What makes a minibinder better against SlmA? A mutant-by-mutant walkthrough

The target is the nucleoid occlusion factor SlmA from Eubacteriales; the sequence used may be a single domain of it.

Target sequence: MQVLKDEVRLQILQVAEKLFCEKGFLETTTRGIAKEVGISVSNLYLYYENKEMLFNAVADPIFHEFVTGFQKLMTHEDQTEELNQNISFVIGKMIAVSKGKFLLIFEKSKGTRYEGFREEIIALVQKHVMEQMNDKVDDKALMSKIFAQNLIEGIIAVVKAHGSEEELQQNLQHLTNFYAKGIRQFLK

Starting binder, 63 residues: DEAIDELLEEKLAEKIKELEAQIKEYKDSGGEYGPSDDPYLEMLKDEYEEAKEAYEEVKRRRR

Computed backbone of the complex, before any changes:
Amino acid sequence: MQVLKDEVRLQILQVAEKLFCEKGFLETTTRGIAKEVGISVSNLYLYYENKEMLFNAVADPIFHEFVTGFQKLMTHEDQTEELNQNISFVIGKMIAVSKGKFLLIFEKSKGTRYEGFREEIIALVQKHVMEQMNDKVDDKALMSKIFAQNLIEGIIAVVKAHGSEEELQQNLQHLTNFYAKGIRQFLK
Amino acid sequence: DEAIDELLEEKLAEKIKELEAQIKEYKDSGGEYGPSDDPYLEMLKDEYEEAKEAYEEVKRRRR
Repeated sequence: MQVLKDEVRLQILQVAEKLFCEKGFLETTTRGIAKEVGISVSNLYLYYENKEMLFNAVADPIFHEFVTGFQKLMTHEDQTEELNQNISFVIGKMIAVSKGKFLLIFEKSKGTRYEGFREEIIALVQKHVMEQMNDKVDDKALMSKIFAQNLIEGIIAVVKAHGSEEELQQNLQHLTNFYAKGIRQFLK
Repeated sequence: DEAIDELLEEKLAEKIKELEAQIKEYKDSGGEYGPSDDPYLEMLKDEYEEAKEAYEEVKRRRR
């Protein structure tokens, strides 16, 4: 049967998401996706012209949801301490749905138009923190950059650690509290 | 459907030519990775071989 079926399209998306989350964009092959779905490579091409189009179909809604939620955080005149807690809440919601989707955004998108996303988020956090820094900080750009980079890397490390969902939430809370207390002395 | 297979064959032939050009351009640019562990180049080669296999499959179906 060479007609397009929604059932097959959904199966392709489900398998593609799994493999992209496990191996990343560059190491996942169209042949591997087709094999796991149980279709030929030629049949897969009826649905998606290339691997990048398939990745975008999986990733676009994930990135959109994250960016939308993150932009709302940045437009509220929240203090940096509240921002850390809100970031932890947003990340926690994504992990509750899928840990793999979180790691797809931050670690598994190399080779795609999303590969710079981690740096974009770091820059947004840096900007927000720097705007709230007091006059005790001589080099606001440097200190806000270090804070943002270390917070984001710490969150990624906590998510990658193997543990229960409850342990993951506890560790995220510990991490964000650590950084919130550490930066407080430099905030207005 | 014969019309679908005809379109797919044409699209795969175009895709193969595009991938050949992409691989050549990437190699000529020097790449950012070492020769034996360049995952972007390996991805392009995999896509090229996959497109060729799909193209031959469609051709067999049409004969």

Every structure and every binding effect below is best read as a reasonable guess from a structure prediction model; nothing here was measured in a lab.

The first mutant carried three swaps in helix 1 of the starting design: D5L, L8I and K15Y. It is predicted to diminish binding, so the starting design stayed the best design so far. D5L trades a negative charge for a greasy side chain, L8I changes only the shape of a greasy one, and K15Y replaces a positive charge with an aromatic ring. The model could not settle on a placement for the starting design or for this mutant, so there are no contacts to explain the drop, and no way to tell which of the three swaps caused it.

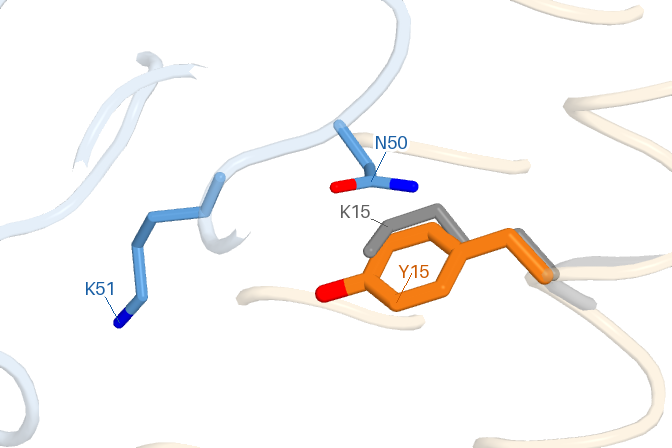
Close-up of K15Y near the target's N50 and K51, with the old binder laid onto the new pose; the old side chain is gray, the new one orange and the target's residues blue. Dashes in these pictures mark polar contacts in a single prediction; the text counts only contacts that most of the models share.

The second mutant, again built on the starting design, combined L12K in helix 1 with E57R in helix 2. It is less likely to bind, by the model, and was not carried forward. L12K puts a charge where there was a greasy side chain, and E57R flips a negative charge to a positive one. Neither version had a trustworthy pose, so the contacts are silent on the reason.

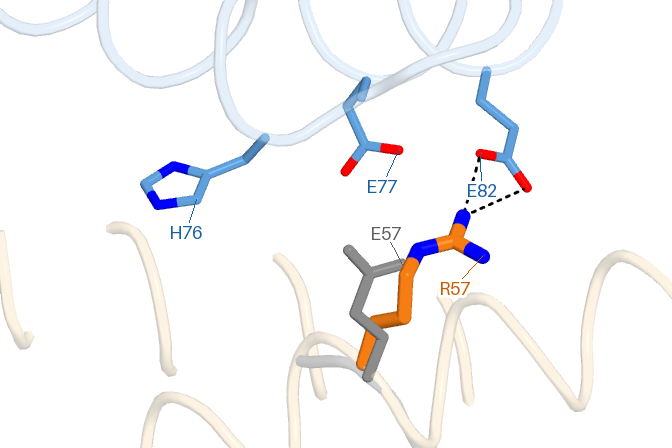
Close-up of E57R with the target's H76, E77 and E82, the old binder laid onto the new pose.

Next came D1Y in the loop at the start of the chain, together with E49K and A54V in helix 2. This mutant underperforms the starting design in silico, and the starting design was kept. The swaps add an aromatic ring at position 1, reverse a charge at position 49 and slightly enlarge a small side chain at position 54. With no reliable placement before or after, the result can't be pinned to any of them.

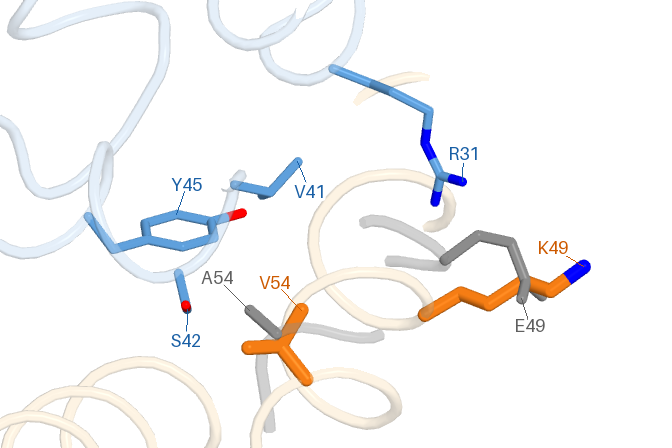
Close-up of A54V and E49K with the target's R31, V41, S42 and Y45.

The fourth mutant joined Y33F, in the loop between the helices, to E53D and R61N in helix 2. It is expected to be a weaker binder than the starting design, which therefore remained in place. Y33F removes only a hydroxyl, E53D shortens an acid while keeping its charge, and R61N gives up a long positive side chain for a short neutral one. Once more the model offered no dependable interface on either side of the comparison, so the cause stays open.

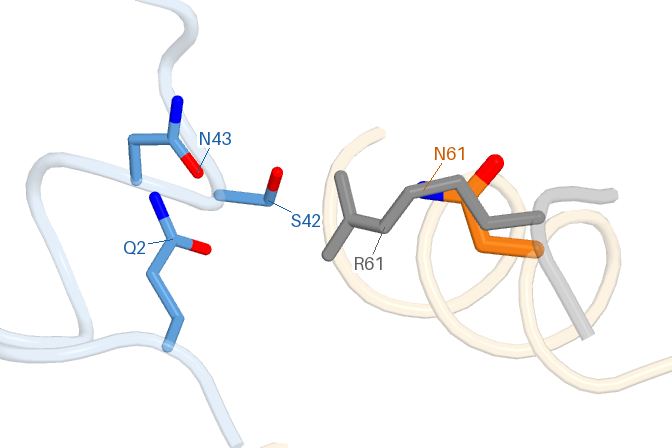
Close-up of R61N with the target's Q2, S42 and N43.

The fifth mutant had a single swap, Y33L, in that same loop. It is predicted to be neutral, and the starting design was retained. Leucine lacks both the ring and the hydroxyl of tyrosine, yet the prediction hardly moved. With no confident placement for either version, that says little about what position 33 might do in a well-defined complex.

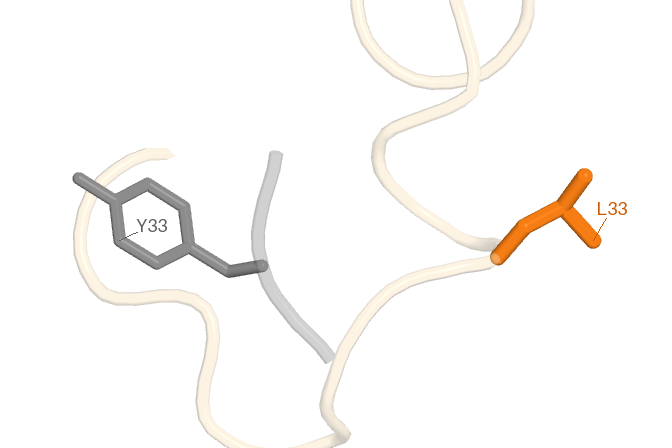
Close-up of Y33L, the old binder laid onto the new pose, with no target residue close enough to be drawn.

The sixth mutant paired K11R with K15Y, both in helix 1. It outperforms the starting design in silico, and became the best design so far. It also came with a pose that could be read. The binder's R11 forms a salt bridge with the target's E49, rests against it, and hydrogen-bonds to the backbone of the target's L46. The binder's Y15 sits against the target's Y45 and N50. Opposite charges at R11 and an aromatic surface at Y15 plausibly help, but K11 was already positive, so charge alone can't be the full story. The two swaps weren't separated, and K15Y had also been part of the losing first mutant, so its value seems to depend on what accompanies it.

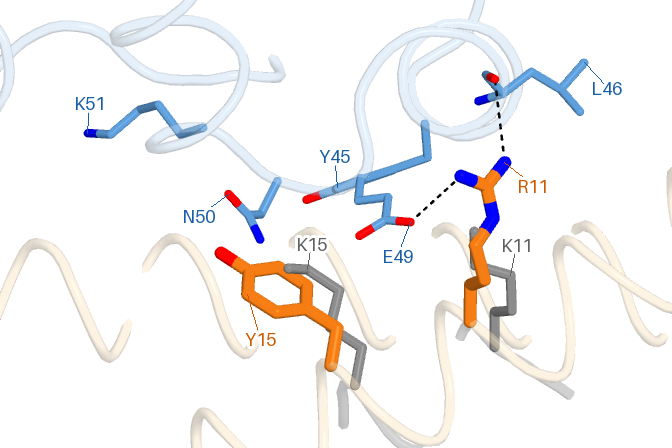
Close-up of K15Y and K11R with the target's Y45, L46, E49, N50 and K51.

The seventh mutant put lysine back with R11K and added Y40N near the start of helix 2. It is predicted to diminish binding by a large margin, so the design with R11 and Y15 was kept. Before the swaps, the binder's R11 held the target's E49 and the backbone of L46, while the binder's Y40 lay against the target's G111. Afterwards the confident pose was gone. R11K keeps the positive charge, whereas Y40N loses a large aromatic surface; either could have contributed, and this mutant can't say which.

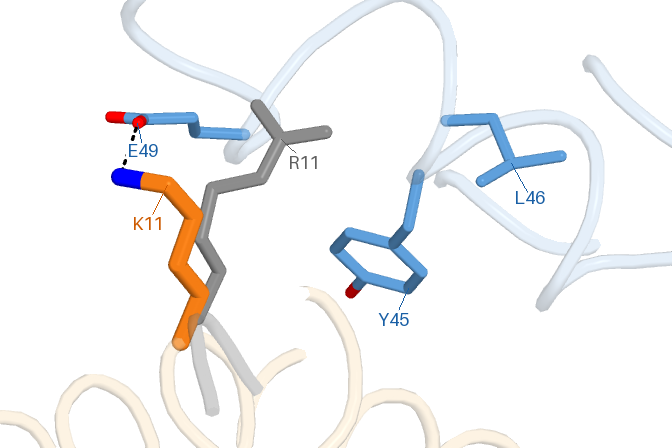
Close-up of R11K with the target's Y45, L46 and E49.

The eighth mutant made one swap, I4Q, near the start of helix 1. It is expected to be a much stronger binder, and it took over as the best design so far. The surprise is how little changed in the contacts: I4 had rested against the target's L46, and so does Q4. Glutamine is polar where isoleucine is greasy, but the listed contacts don't explain so large a gain. The fair lesson is that a polar side chain is well tolerated here, for reasons the pose doesn't reveal.

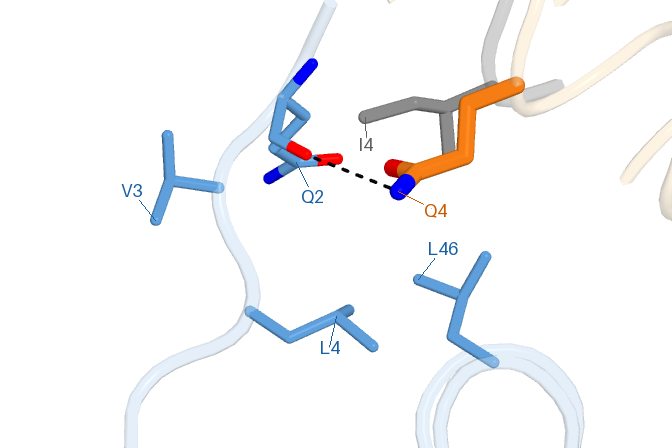
Close-up of I4Q with the target's Q2, V3, L4 and L46.

The ninth mutant changed two neighbors in helix 2, E49D and E50R. It is predicted to be strongly deleterious, and the Q4 design stayed on top. The binder's E49 had only a glancing contact with the target's R31. The binder's E50 was far busier: a salt bridge with R31, hydrogen bonds to the side chain of T30 and to the backbone of T30 and R31, and close packing on both. With the swaps, the confident pose disappeared. The likely problem is E50R, which would set a positive charge against the positive R31, though E49D came along and this mutant alone can't clear it.

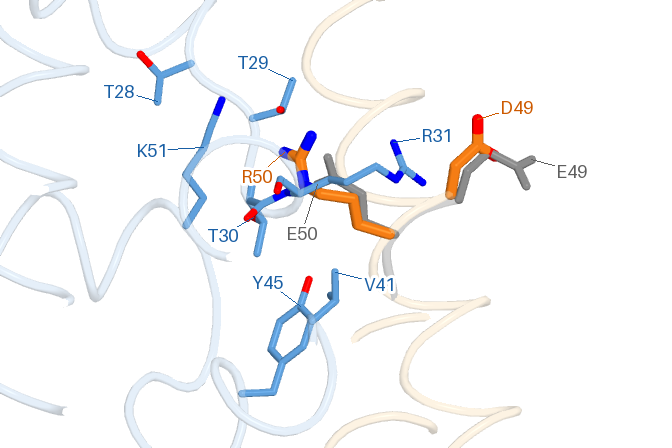
Close-up of E50R and E49D with the target's T28, T29, T30, R31, V41, Y45 and K51, the variant laid onto the earlier design's pose.

The tenth mutant brought together E14R in helix 1 with P39R and A54G in helix 2. It is more likely to bind, by the model, and was carried forward as the best design so far. Position 14 had no steady contact with the target before or after. At position 39, proline had only brushed the target's L26, while arginine lies against the target's E27, an acid of opposite charge. That pairing is a reasonable guess at part of the benefit. A54 had packed on the target's V41, S42 and Y45, and the smaller G54 touches them only lightly. Elsewhere, the binder's E53 gained contact with V41, while Y33 lost a hydrogen bond to the target's K110 and Y40 lost its contact with G111. Since the three swaps arrived together, none can claim the gain.

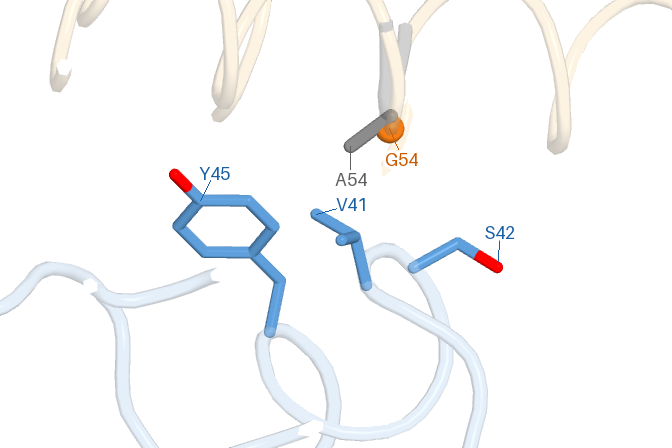
Close-up of A54G with the target's V41, S42 and Y45.

The eleventh mutant tested position 50 by itself with E50K. It is expected to be a far weaker binder, so the best design so far was unchanged. E50 had again been bound to the target's R31 by a salt bridge and hydrogen-bonded to T30 and to the backbone of T30 and R31. With lysine, no confident pose remained. As a single swap, this is much cleaner evidence than the E49D and E50R pair: a positive side chain facing R31 would probably repel it, and the acid's contacts go as well.

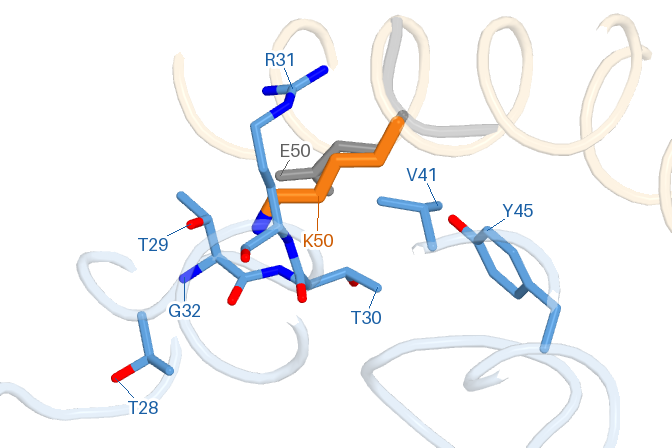
Close-up of E50K with the target's T28, T29, T30, R31, G32, V41 and Y45, the variant laid onto the earlier design's pose.

The twelfth mutant was E2R, at the start of helix 1. It is predicted to be neutral, and the existing best was kept. Neither E2 nor R2 has a steady contact with the target, which fits the flat result even though the charge was reversed. The binder's R11 did lose its hydrogen bond to the backbone of the target's Y45, without a noticeable cost in the prediction.

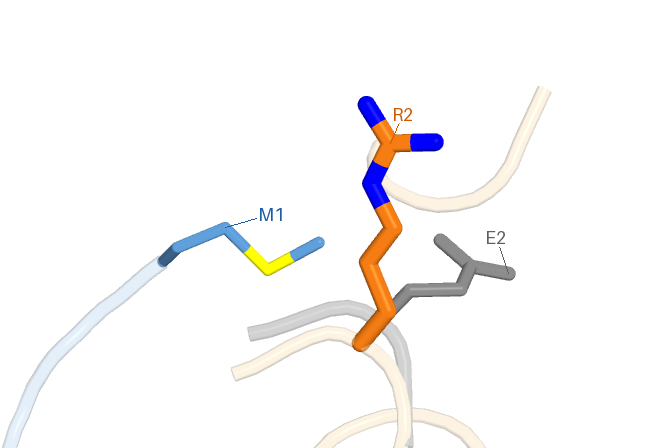
Close-up of E2R with the target's M1.

The thirteenth mutant combined L8F in helix 1 with E57Q and R61E in helix 2. It underperforms in silico by a wide margin, and was dropped. L8 had packed on the target's Y45 and L46. E57 had hydrogen-bonded to the target's S42, through both its side chain and its backbone, and R61 had also hydrogen-bonded to S42. All of that was lost with the confident pose. Three contact positions changed at once, including a bulkier ring at 8 and a reversed charge at 61, so the damage can't be divided among them.

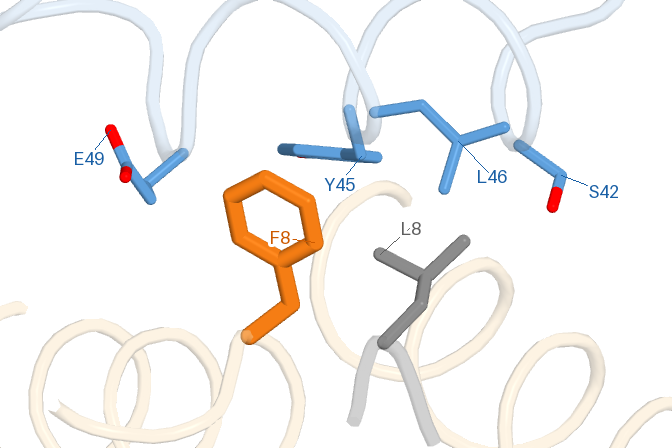
Close-up of L8F with the target's S42, Y45, L46 and E49.

The fourteenth mutant paired D1S at the first residue with P35E in the loop between the helices. The model expects no real change in binding, and the best design so far held its place. D1 had packed on the target's M1; S1 only grazes M1 and Q2. Position 35 made no steady contact either way. Y40 regained its contact with the target's G111, while Q4 lost its contact with L46. These small trades seem to matter little.

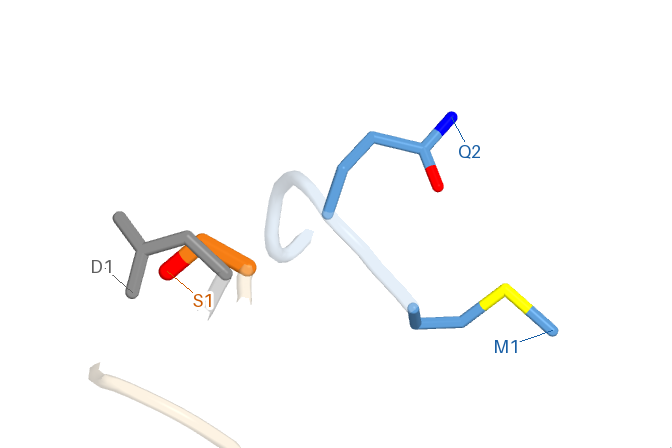
Close-up of D1S with the target's M1 and Q2.

The fifteenth mutant joined P35Y to E47R in helix 2. It is predicted to be highly deleterious, and nothing from it was kept. P35 had no steady contact to lose, whereas the binder's E47 had hydrogen-bonded to the target's T30 and packed on the target's K51. The confident pose vanished with the swaps. Placing arginine near the positive K51 is the more suspicious change, since like charges repel, but P35Y was not tested apart from it.

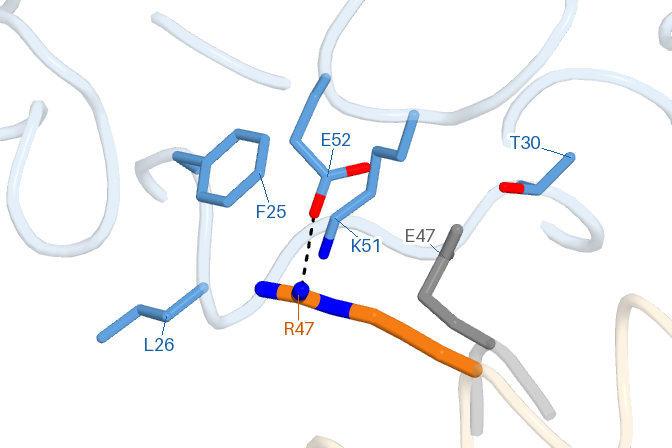
Close-up of E47R with the target's F25, L26, T30, K51 and E52.

The sixteenth mutant was D1S on its own. It is predicted to be neutral, so the best design so far remained as it was. S1 still packs on the target's M1, just as D1 did, which suggests that the charge at this end isn't needed. The binder's R39 picked up contact with L26 and Q4 let go of L46, again with no visible effect on the outcome.

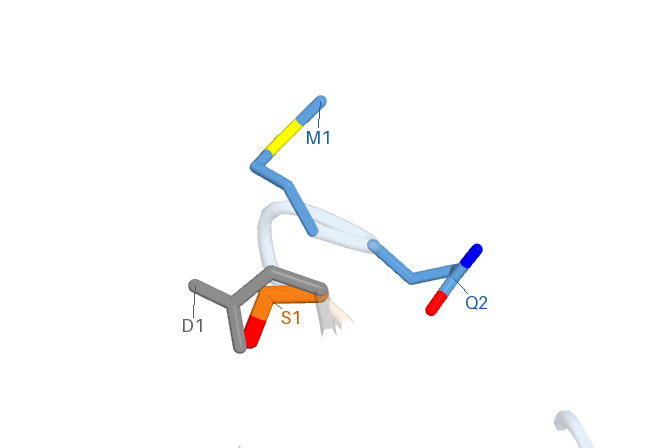
Close-up of D1S alone with the target's M1 and Q2.

The seventeenth mutant made two swaps in helix 2, E50Y and E57T. It is much less likely to bind, by the model, and the best design so far stood. This time a readable pose survived, which makes it instructive. Y50 packs on the target's T30, R31, V41 and Y45, a broader set than E50 reached, but the salt bridge and hydrogen bonds are gone. T57 has no steady contact, so E57's hydrogen bonds to S42 went too, along with R61's. New contacts appeared, including a salt bridge from the binder's R14 to the target's E49 and a hydrogen bond from the binder's E47 to the backbone of T30. They evidently didn't compensate. Extra aromatic packing seems a poor substitute for the lost polar and charged contacts, although the two swaps share the blame.

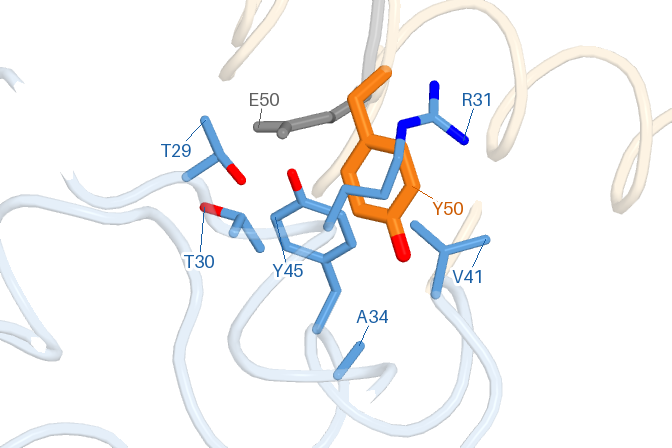
Close-up of E50Y with the target's T29, T30, R31, A34, V41 and Y45.

The eighteenth mutant combined R11E in helix 1 with Y40M and E57I in helix 2. It is expected to be a much weaker binder, and was set aside. R11 had packed on the target's E49 and hydrogen-bonded to the backbone of Y45; Y40 had only lightly touched L26 and G111; E57 had hydrogen-bonded to S42. No confident pose was left afterwards. R11E would face the acidic E49 with another acid, and E57I can't replace a charged side chain's hydrogen bonds, so both are plausible culprits, but they weren't tested separately.

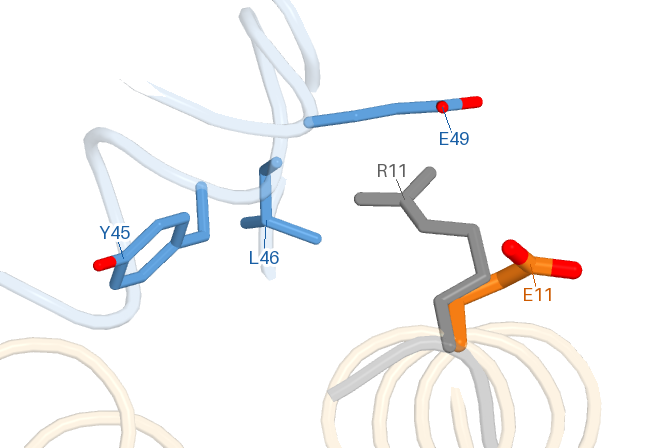
Close-up of R11E with the target's Y45, L46 and E49, the variant laid onto the earlier design's pose.

That leaves the tenth mutant as the overall best. It differs from the starting design by I4Q, K11R, E14R, K15Y, P39R and A54G, and is predicted to bind far better than the start, with a confident interface.

Final design: DEAQDELLEERLARYIKELEAQIKEYKDSGGEYGPSDDRYLEMLKDEYEEAKEGYEEVKRRRR

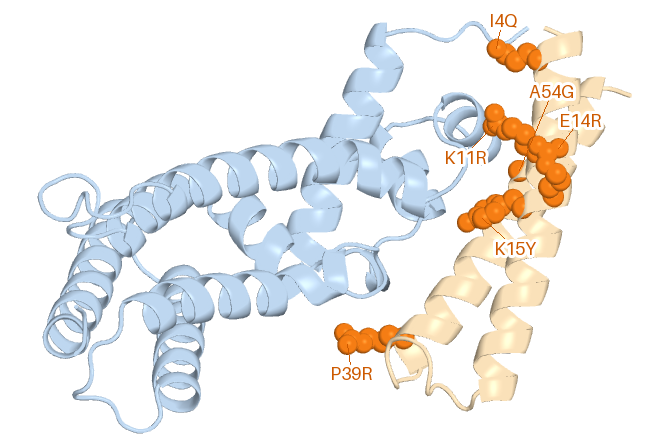
The whole final complex, with the target in pale blue, the binder in pale orange and the side chains that differ from the start as orange spheres.

What does this target want from a binder? The clearest signal is at the binder's position 50, where the predictions favor a glutamate facing the target's T30 and R31. Lysine alone was heavily penalized there, and arginine and tyrosine also fared badly, each alongside another swap. Nearby, E47 beside T30 and K51, and E53 beside R31 and V41, fit the same preference for acids on this side, though neither was tested alone.

Further along helix 2, keeping E57 and R61 near S42 looks prudent. Every mutant that changed E57 lost ground, whether to arginine, glutamine, threonine or isoleucine, but always in company.

On helix 1, the predictions favor greasy side chains at L8 and L12 against Y45 and L46, arginine at 11 near the acidic E49, and tyrosine at 15 by N50. The support for these is softer, because their swaps were always made in groups. Glutamine at position 4 has better backing, since it was tested alone, even if its contacts don't say why it helps. Arginine at 39, near E27, is a sensible match of charges that came as part of a winning trio.

Positions 1 and 2 look forgiving: D1S and E2R each changed little. What the predictions most clearly advise against is positive charge at position 50, facing R31. Positive charge near K51 and negative charge near E49 look risky for the same reason, with less certainty. And as the tyrosine at 50 suggests, touching more residues is not the same as binding better.